The target was a bacterial protein annotated as a sucrose-phosphatase C-terminal domain-containing protein.

Target sequence: MTTTNDTPSSDMDSRCREEVFELHRFFEDWFGGVLANWEDNFLRFSGVVAEDFEIISPAGKLSAREEILEGLESAHGTQSGEGMRIWIEDYRSRALSDDIQLVTFEEWQRVGGNTRVRLSTAILRRAPSTPNGVEWVRVHEVWLPDKSR

Starting minibinder (94 residues): MKRFRKALRLLRFASWLADDVPDPSDPSAKRFYSNFANFALRLLDEDGKKFSYDNLKSEEDIDEVIDLVRDYFDDEELDEIRRILKKFLDFKNQ

Structure prediction before any mutation:
Amino acid sequence: MTTTNDTPSSDMDSRCREEVFELHRFFEDWFGGVLANWEDNFLRFSGVVAEDFEIISPAGKLSAREEILEGLESAHGTQSGEGMRIWIEDYRSRALSDDIQLVTFEEWQRVGGNTRVRLSTAILRRAPSTPNGVEWVRVHEVWLPDKSR
Amino acid sequence: MKRFRKALRLLRFASWLADDVPDPSDPSAKRFYSNFANFALRLLDEDGKKFSYDNLKSEEDIDEVIDLVRDYFDDEELDEIRRILKKFLDFKNQ
């Protein structure tokens, strides 16, 4: 029985994939100073981060939405001229419910000719008013040092 | 003063990123981190010529930064800035 590959969960998979890829393109452009330092540009991040958002960094530090917004807003252009690249590999996801998607991906970063890779797990939730119809609820990430160089 | 507030937020952000560096000998991890720190230090430098991550080499350099910005931050904030700058020195020496 070919049951679920062409269903609503396929739609959430596509929305979350677009969100993961597009938001990381925003990070590249934001840190690199390609985007102007305007509130409307920063809204691409601040507008998709849920009010109850939390993130656990590879160092085991739990941070809430406000801390991340303040840090990232202040970080505009800090990597300008570094040739910074941020891209996603090995994206995977599955539905936890009609409105909640569990995603996993590798975040690759290159700065000054050297590469760092994080493996991230995220929870995204349906949010119709956002660009891709989803919002970020939680991220937990670890370093992949064997892929970093 | 908006630039001093931005500098403090960047110092905090850079301090958190330093805890996240898995191998202090890794040039790319140090470079990403040091770019945030350097940007923050340049925002604190009214002339834009004296303070940088590379020029932060001793406790005396920290004292100079604190003396320059003393009137723009309260004592608790100044203590925090000093702790973060000391952390930068320790990180550089790893």
């Amino acid at each position: 029985m070919t049951t679920t590959n062409d269903t609503p969960s396929s739609d959430m998979d596509s929305r979350c994939r677009e969100e993961v890829f597009e938001l990381h393109r925003f990070f590249e452009d934001w840190f690199g100073g390609v985007l102007a330092n305007w509130e409307d540009n920063f809204l691409r991040f601040s507008g998709v981060v849920a009010e109850d958002f939390e993130i656990i960094s590879p160092a085991g530090k739990l941070s809430a939405r406000e801390e991340i917004l303040e840090g990232l807003e202040s970080a505009h252009g800090t990597q300008s001229g570094e040739g910074m690249r941020i891209w996603i590999e090995d994206y995977r996801s599955r539905a936890l419910s009609d409105d909640i998607q569990l995603v996993t991906f590798e975040e690759w970063q290159r700065v000054g000719g050297n590469t760092r890779v994080r493996l991230s797990t995220a929870i995204l939730r349906r949010a119709p008013s956002t660009p891709n119809g989803v919002e970020w609820v939680r991220v937990h990430e670890v370093w992949l040092p064997d892929k970093s160089r | 003063m908006k630039r001093f507030r931005k500098a403090l937020r960047l110092l905090r952000f850079a301090s958190w990123l330093a805890d996240d560096v898995p191998d202090p000998s890794d040039p790319s991890a140090k470079r990403f981190y040091s770019n945030f720190a350097n940007f923050a230090l340049r925002l604190l430098d009214e002339d834009g010529k004296k303070f940088s991550y590379d020029n932060l080499k001793s406790e005396e350099d920290i004292d100079e930064v604190i003396d320059l910005v003393r009137d723009y931050f309260d004592d608790e904030e100044l203590d925090e800035i000093r702790r973060i700058l000391k952390k930068f020195l320790d990180f550089k020496n790893q």

The target's site ran along a helix carrying Glu70, Gly71, Ser74 and Ala75, into a loop with Thr78, Gln79 and Glu82, and across nearby strands and turns bearing Ser57, Lys61, Val111, Arg116 and Trp143. The binder covered it with its first two helices and their connecting loop. All structures and binding effects here were computed, not measured. Each mutant was compared with the parent, meaning the best design up to that point.

## Mutant 1

Changing leucine 10 to valine, tryptophan 16 to arginine, arginine 31 to alanine and phenylalanine 32 to glutamine was disfavored by the calculation. No reliable pose emerged. In the parent, Leu10 lay against the target's Ser74, Ala75 and Thr78, Trp16 against its Lys61, and Phe32 against its Gln79, Met84 and Arg116, while Arg31 formed a salt bridge with its Glu82. Reduced nonpolar packing may have hurt, but no single substitution could be blamed.

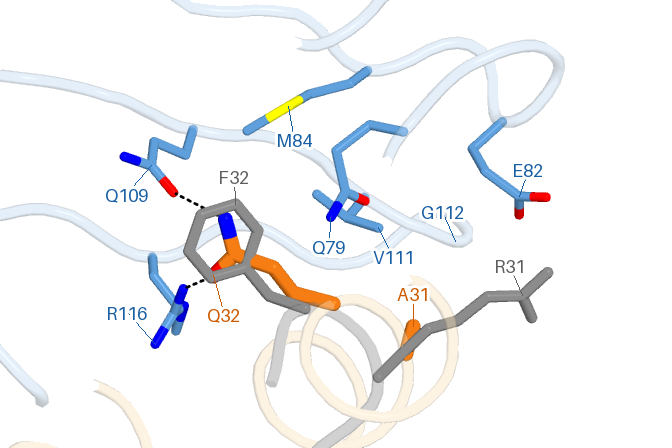
Phenylalanine 32 to glutamine and arginine 31 to alanine near the target's Gln79, Glu82 and Met84, with old side chains gray, new ones orange and target residues blue. In every panel, a dashed line is a polar contact in that particular model; only those that persist from model to model count as bonds in the text.

## Mutant 2

With leucine 10 to asparagine and aspartate 19 to glutamine, the design ranked far lower. Its placement was uncertain, but the substitutions put a polar amide in a packing position and removed the charge that had paired with the target's Lys61.

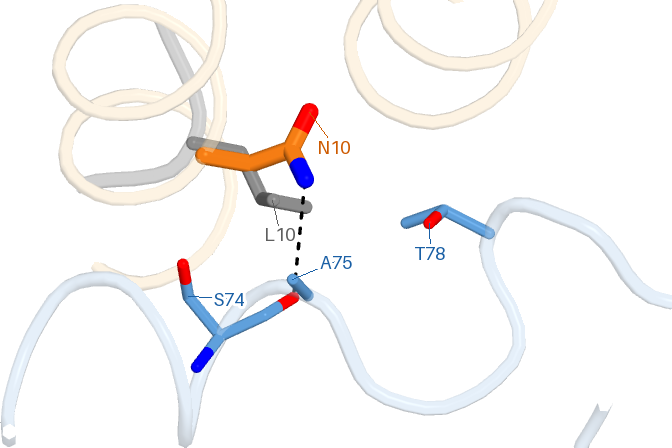
Leucine 10 to asparagine beside the target's Ser74, Ala75 and Thr78.

## Mutant 3

Leucine 10 to serine alone made binding less likely, by the model. The pose was again unresolved. Small, polar serine probably could not replace leucine's cover over the target's Ser74, Ala75 and Thr78.

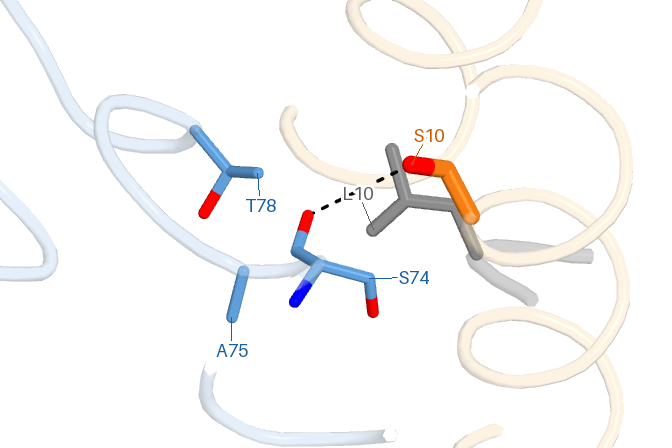
Leucine 10 to serine with the target's Ser74, Ala75 and Thr78.

## Mutant 4

Lysine 6 to arginine, together with alanine 37 to methionine, had a large positive predicted effect. In the first helix, Lys6 had simply rested on the target's Ser74; Arg6 kept that contact and hydrogen-bonded to the backbone of Ser74 and His76. Arginine's guanidinium suits the carbonyls exposed at a helix end. Residue 37 had no stable target contact either way, so Arg6 was the likelier cause, though it was not tested alone. Both substitutions entered the parent.

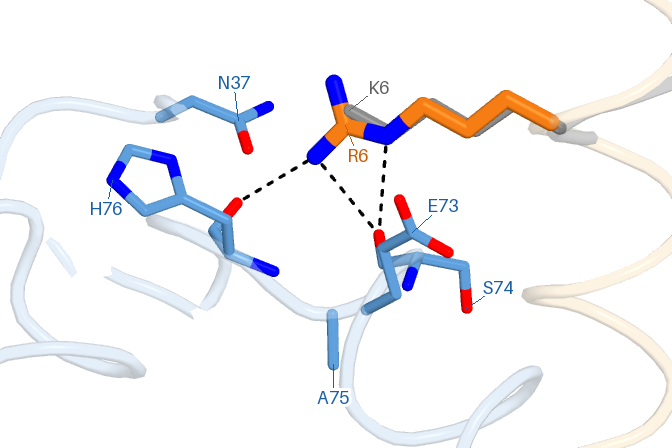
Lysine 6 to arginine near the target's Ser74, Ala75 and His76.

## Mutant 5

The calculation strongly disfavored leucine 10 to tyrosine with aspartate 26 to asparagine. It gave no dependable pose. Loop residue Asp26 had only grazed the target's Arg116, whereas Leu10 sat against the target helix, where a bulky ring may have fitted poorly.

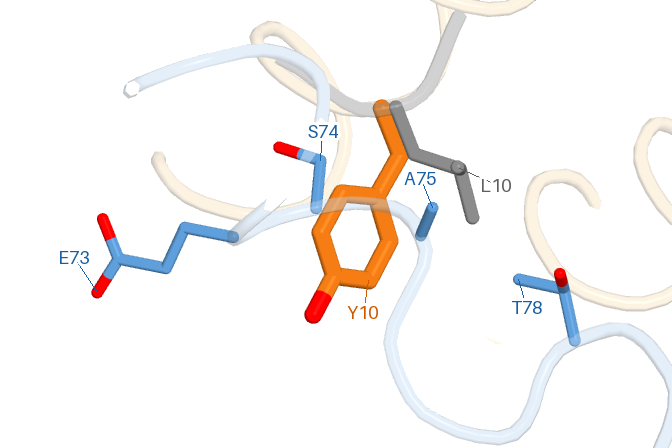
Leucine 10 to tyrosine among the target's Glu73, Ser74, Ala75 and Thr78.

## Mutant 6

A mutant combining arginine 9 to lysine, tryptophan 16 to methionine, serine 28 to alanine and arginine 31 to isoleucine ranked higher. Lys9 still met the target's Glu70. Met16 retained tryptophan's packing on the target's Lys61 and Ile68, but not its contact with Ser57 or hydrogen bond to Ser63.

In the second helix, Ala28 touched the target's Arg116 as well as Asn114, and neighboring Pro27 also reached Asn114. Ile31 gave up the salt bridge to the target's Glu82 but stayed on Val111 and Gly112, a patch suited to a nonpolar side chain. The lost polar bonds thus seemed dispensable, although the credit could not be divided. All four substitutions were carried forward.

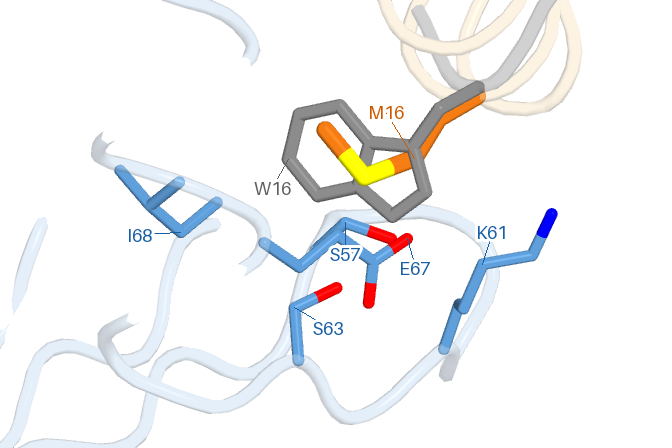
Tryptophan 16 to methionine near the target's Lys61, Ser63 and Ile68.

## Mutant 7

For lysine 30 to arginine, the predicted effect was neutral. Neither residue made a lasting target contact from this second-helix position, and the charge was conserved. The parent kept lysine.

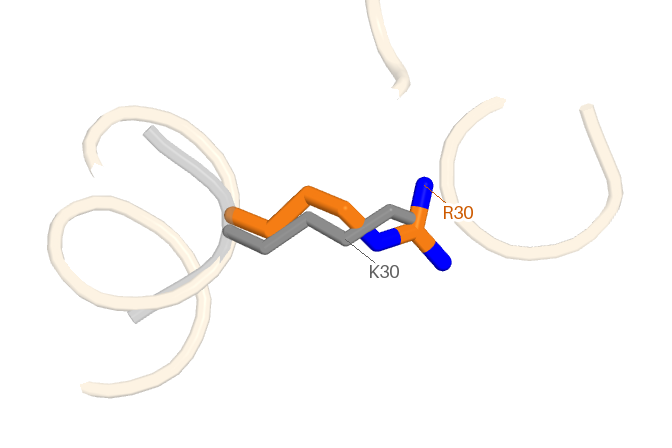
Lysine 30 to arginine, with no target residue near enough to draw.

## Mutant 8

Phenylalanine 13 to leucine, aspartate 19 to asparagine, asparagine 35 to aspartate and phenylalanine 36 to leucine together made the design far less likely to bind, by the model. No trustworthy pose remained. Phe13 had covered the target's Gly71, Leu72 and Ala75, and Phe36 its Phe31, Ala75 and Thr78; Asp19 had been marginal. Asn35 had hydrogen-bonded to the target's Gln79 beside Glu82, which could plausibly repel an aspartate.

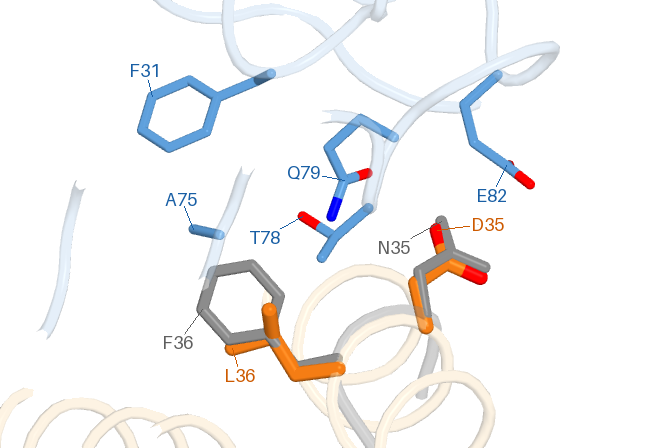
Asparagine 35 to aspartate and phenylalanine 36 to leucine near the target's Phe31, Thr78, Gln79 and Glu82.

## Mutant 9

The predicted effect of phenylalanine 13 to leucine, aspartate 20 to leucine, aspartate 23 to alanine and tyrosine 33 to leucine was strongly negative. Leu13 reached only the target's Gly71, losing Leu72 and Ala75. Asp20 had hydrogen-bonded to the target's Ser57 and Ala59 backbone and, through its own backbone, to Trp143; Leu20 merely leaned on Ala59 and Lys61. The binder's Leu10 and Met16 also lost contacts. Positions 23 and 33 had offered little, so 13 and 20 were the main suspects.

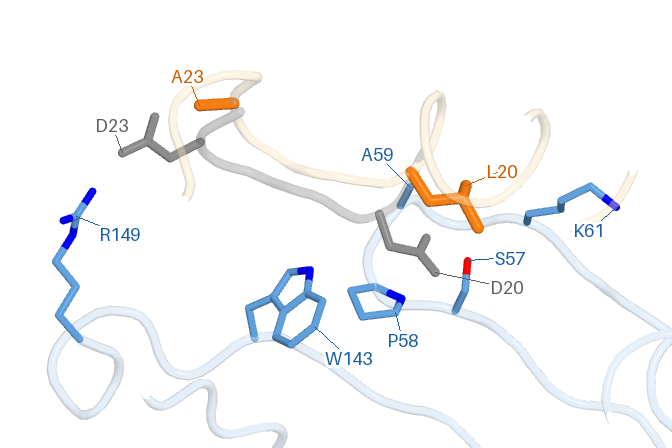
Aspartate 20 to leucine and aspartate 23 to alanine near the target's Ser57, Ala59 and Trp143.

## Mutant 10

Aspartate 20 to isoleucine plus tyrosine 33 to glutamine ranked much lower. Ile20 packed on the target's Ser57, Pro58 and Ala59 and kept the backbone bond to Trp143, but its side chain could not accept hydrogen bonds. Since Tyr33 had only brushed the target's Arg116, losing the carboxylate at the end of the first helix was the more plausible explanation.

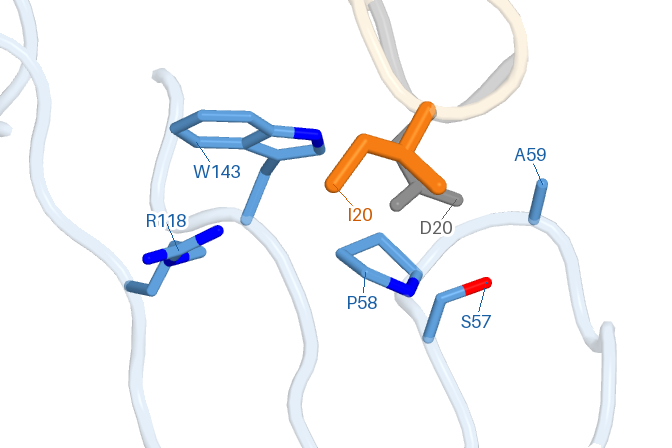
Aspartate 20 to isoleucine against the target's Ser57, Pro58, Ala59 and Trp143.

## Mutant 11

Arginine 6 to leucine with phenylalanine 13 to leucine was heavily disfavored by the calculation. The complex could not be modelled with confidence. Leu6 could not reproduce arginine's bonds to the target backbone, and Leu13 offered less surface over the target's Gly71, where the absent side chain leaves room for a ring.

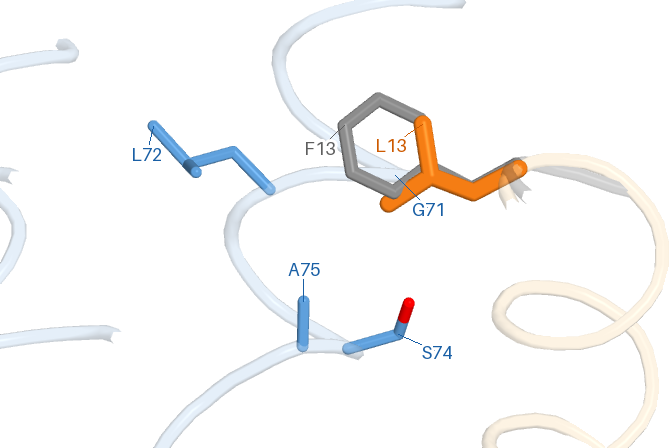
Phenylalanine 13 to leucine, laid onto the earlier design's pose, with the target's Gly71, Leu72 and Ala75.

## Mutant 12

Alanine 29 to asparagine ranked about level with the parent. A glancing contact with the target's Arg116 became a hydrogen bond, while the binder's Met16 slipped off the target's Ile68. The new bond may have barely repaid the cost of displacing water, and alanine stayed.

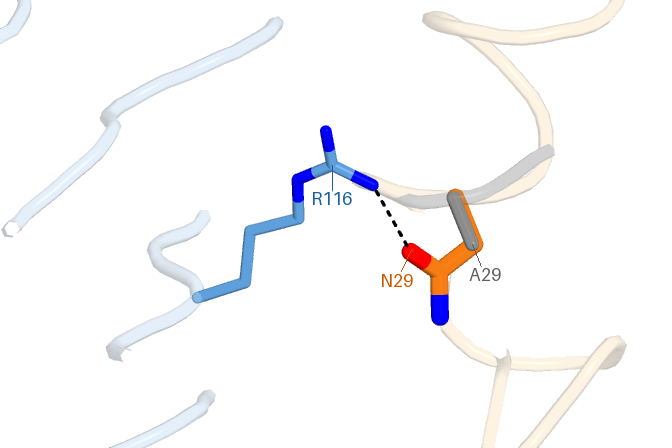
Alanine 29 to asparagine beside the target's Arg116.

## Mutant 13

By the model, arginine 6 to methionine with alanine 28 to serine was much less likely to bind. Ser28 touched the target's Asn114 and Arg116 just as alanine had. Met6 still lay on the target's Ser74 but lost the bonds to the Ser74 and His76 backbone, suggesting that arginine's polar tip mattered more than its length.

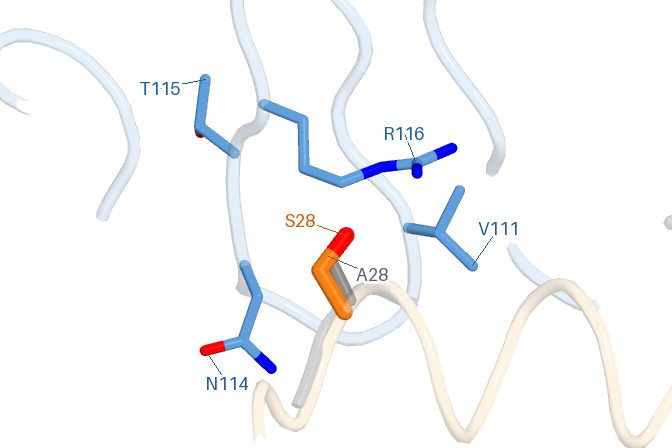
Alanine 28 to serine near the target's Asn114 and Arg116.

## Mutant 14

Phenylalanine 32 to arginine and phenylalanine 39 to leucine had a large negative predicted effect. Arg32 found a hydrogen bond to the target's Gln109 but left its nonpolar Phe31 and Met84 and lost the backbone bond to Gln79. Leu39 scarcely reached the target's Thr78, where the ring had packed. A new salt bridge from binder Asp26 to target Arg116 apparently could not offset the lost packing.

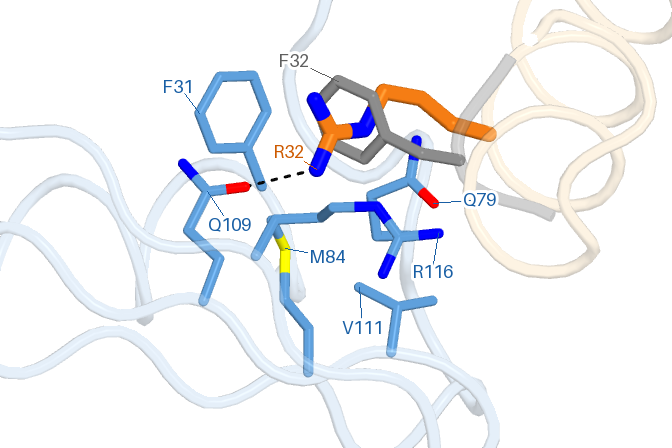
Phenylalanine 32 to arginine among the target's Phe31, Gln79, Met84 and Gln109.

## Mutant 15

Combining leucine 10 to arginine, aspartate 20 to tyrosine, proline 27 to tryptophan and alanine 29 to aspartate gave a far lower ranking. With no credible pose, the cause stayed open. The substitutions put a charge into Leu10's packing site, removed Asp20's carboxylate and added bulk where Pro27 had met the target's Asn114.

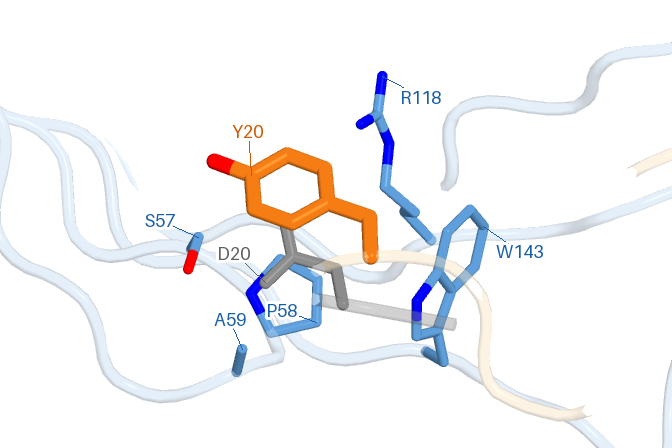
Aspartate 20 to tyrosine near the target's Ser57, Ala59 and Trp143.

## Mutant 16

Lysine 9 to tyrosine with alanine 29 to glutamine was neither favored nor disfavored by the calculation. Tyr9 packed on the target's Glu70 as lysine had, suggesting that charge was optional there. Gln29 hydrogen-bonded to the target's Arg116, which Ala28 no longer touched. As with asparagine, the bond brought no evident gain, and the parent stood.

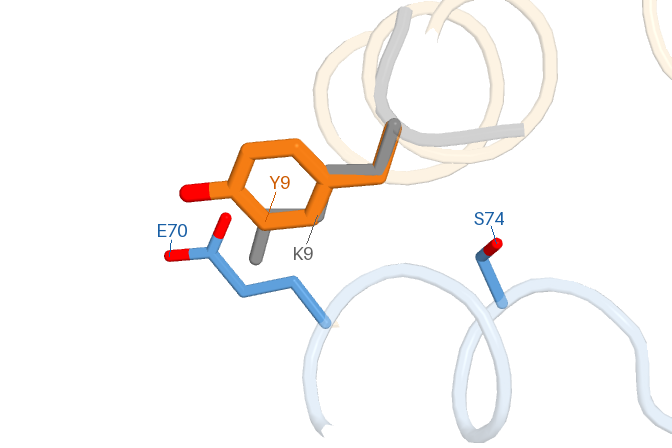
Lysine 9 to tyrosine beside the target's Glu70 and Ser74.

## Mutant 17

Phenylalanine 36 to methionine was more likely to bind, by the model. The ring had packed on the target's Phe31, Ala75 and Thr78, whereas methionine only skimmed these and Gln79. Binder Phe39 gained the target's Gly77, but that also happened in neutral mutants, so the contacts did not explain the improvement. The substitution was kept.

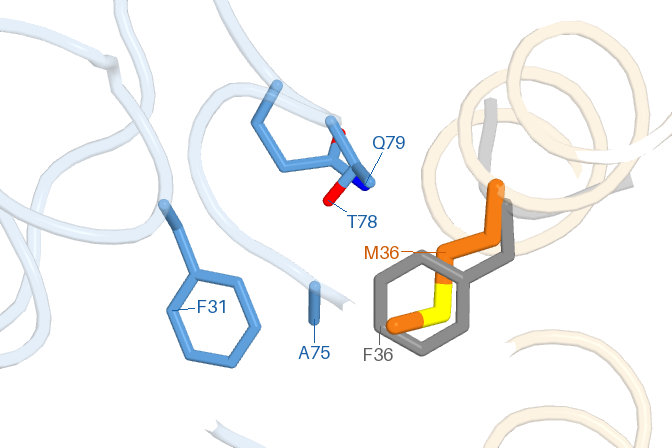
Phenylalanine 36 to methionine near the target's Phe31, Ala75, Thr78 and Gln79.

## What the target wanted

Mutant 17 was the best overall and ranked far above the start, with a confidently predicted interface. It carried Arg6, Lys9, Met16, Ala28, Ile31, Met36 and Met37.

Final sequence: MKRFRRALKLLRFASMLADDVPDPSDPAAKIFYSNMMNFALRLLDEDGKKFSYDNLKSEEDIDEVIDLVRDYFDDEELDEIRRILKKFLDFKNQ

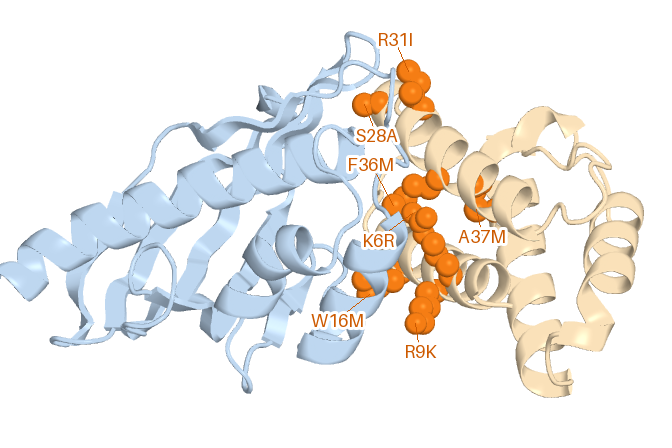
The final complex, with the target pale blue, the binder pale orange and side chains differing from the start as orange spheres.

The predictions favored a nonpolar center with polar anchors. Binder Leu10 and Phe13 covered the target helix, Phe32 met the target's Phe31 and Met84, and Phe39 lay on its Thr78. Arg6 supplied hydrogen-bond donors to the target's Ser74 and His76 backbone, Asp20 supplied acceptors to its Ser57 and Ala59, and the neutral amide of Asn35 bonded to its Gln79 and Glu82. Methionine was preferred to phenylalanine at binder position 36, nonpolar residues were accommodated at 16, 28 and 31, and positions 9, 29 and 30 tolerated some variation.

The calculations argued against replacing Leu10, shrinking Phe13 or Phe39, making position 32 polar, or removing the hydrogen-bonding groups at 6 and 20. Of those warnings, only the one for Leu10 rested on a single substitution; the rest were inferred from combined mutants.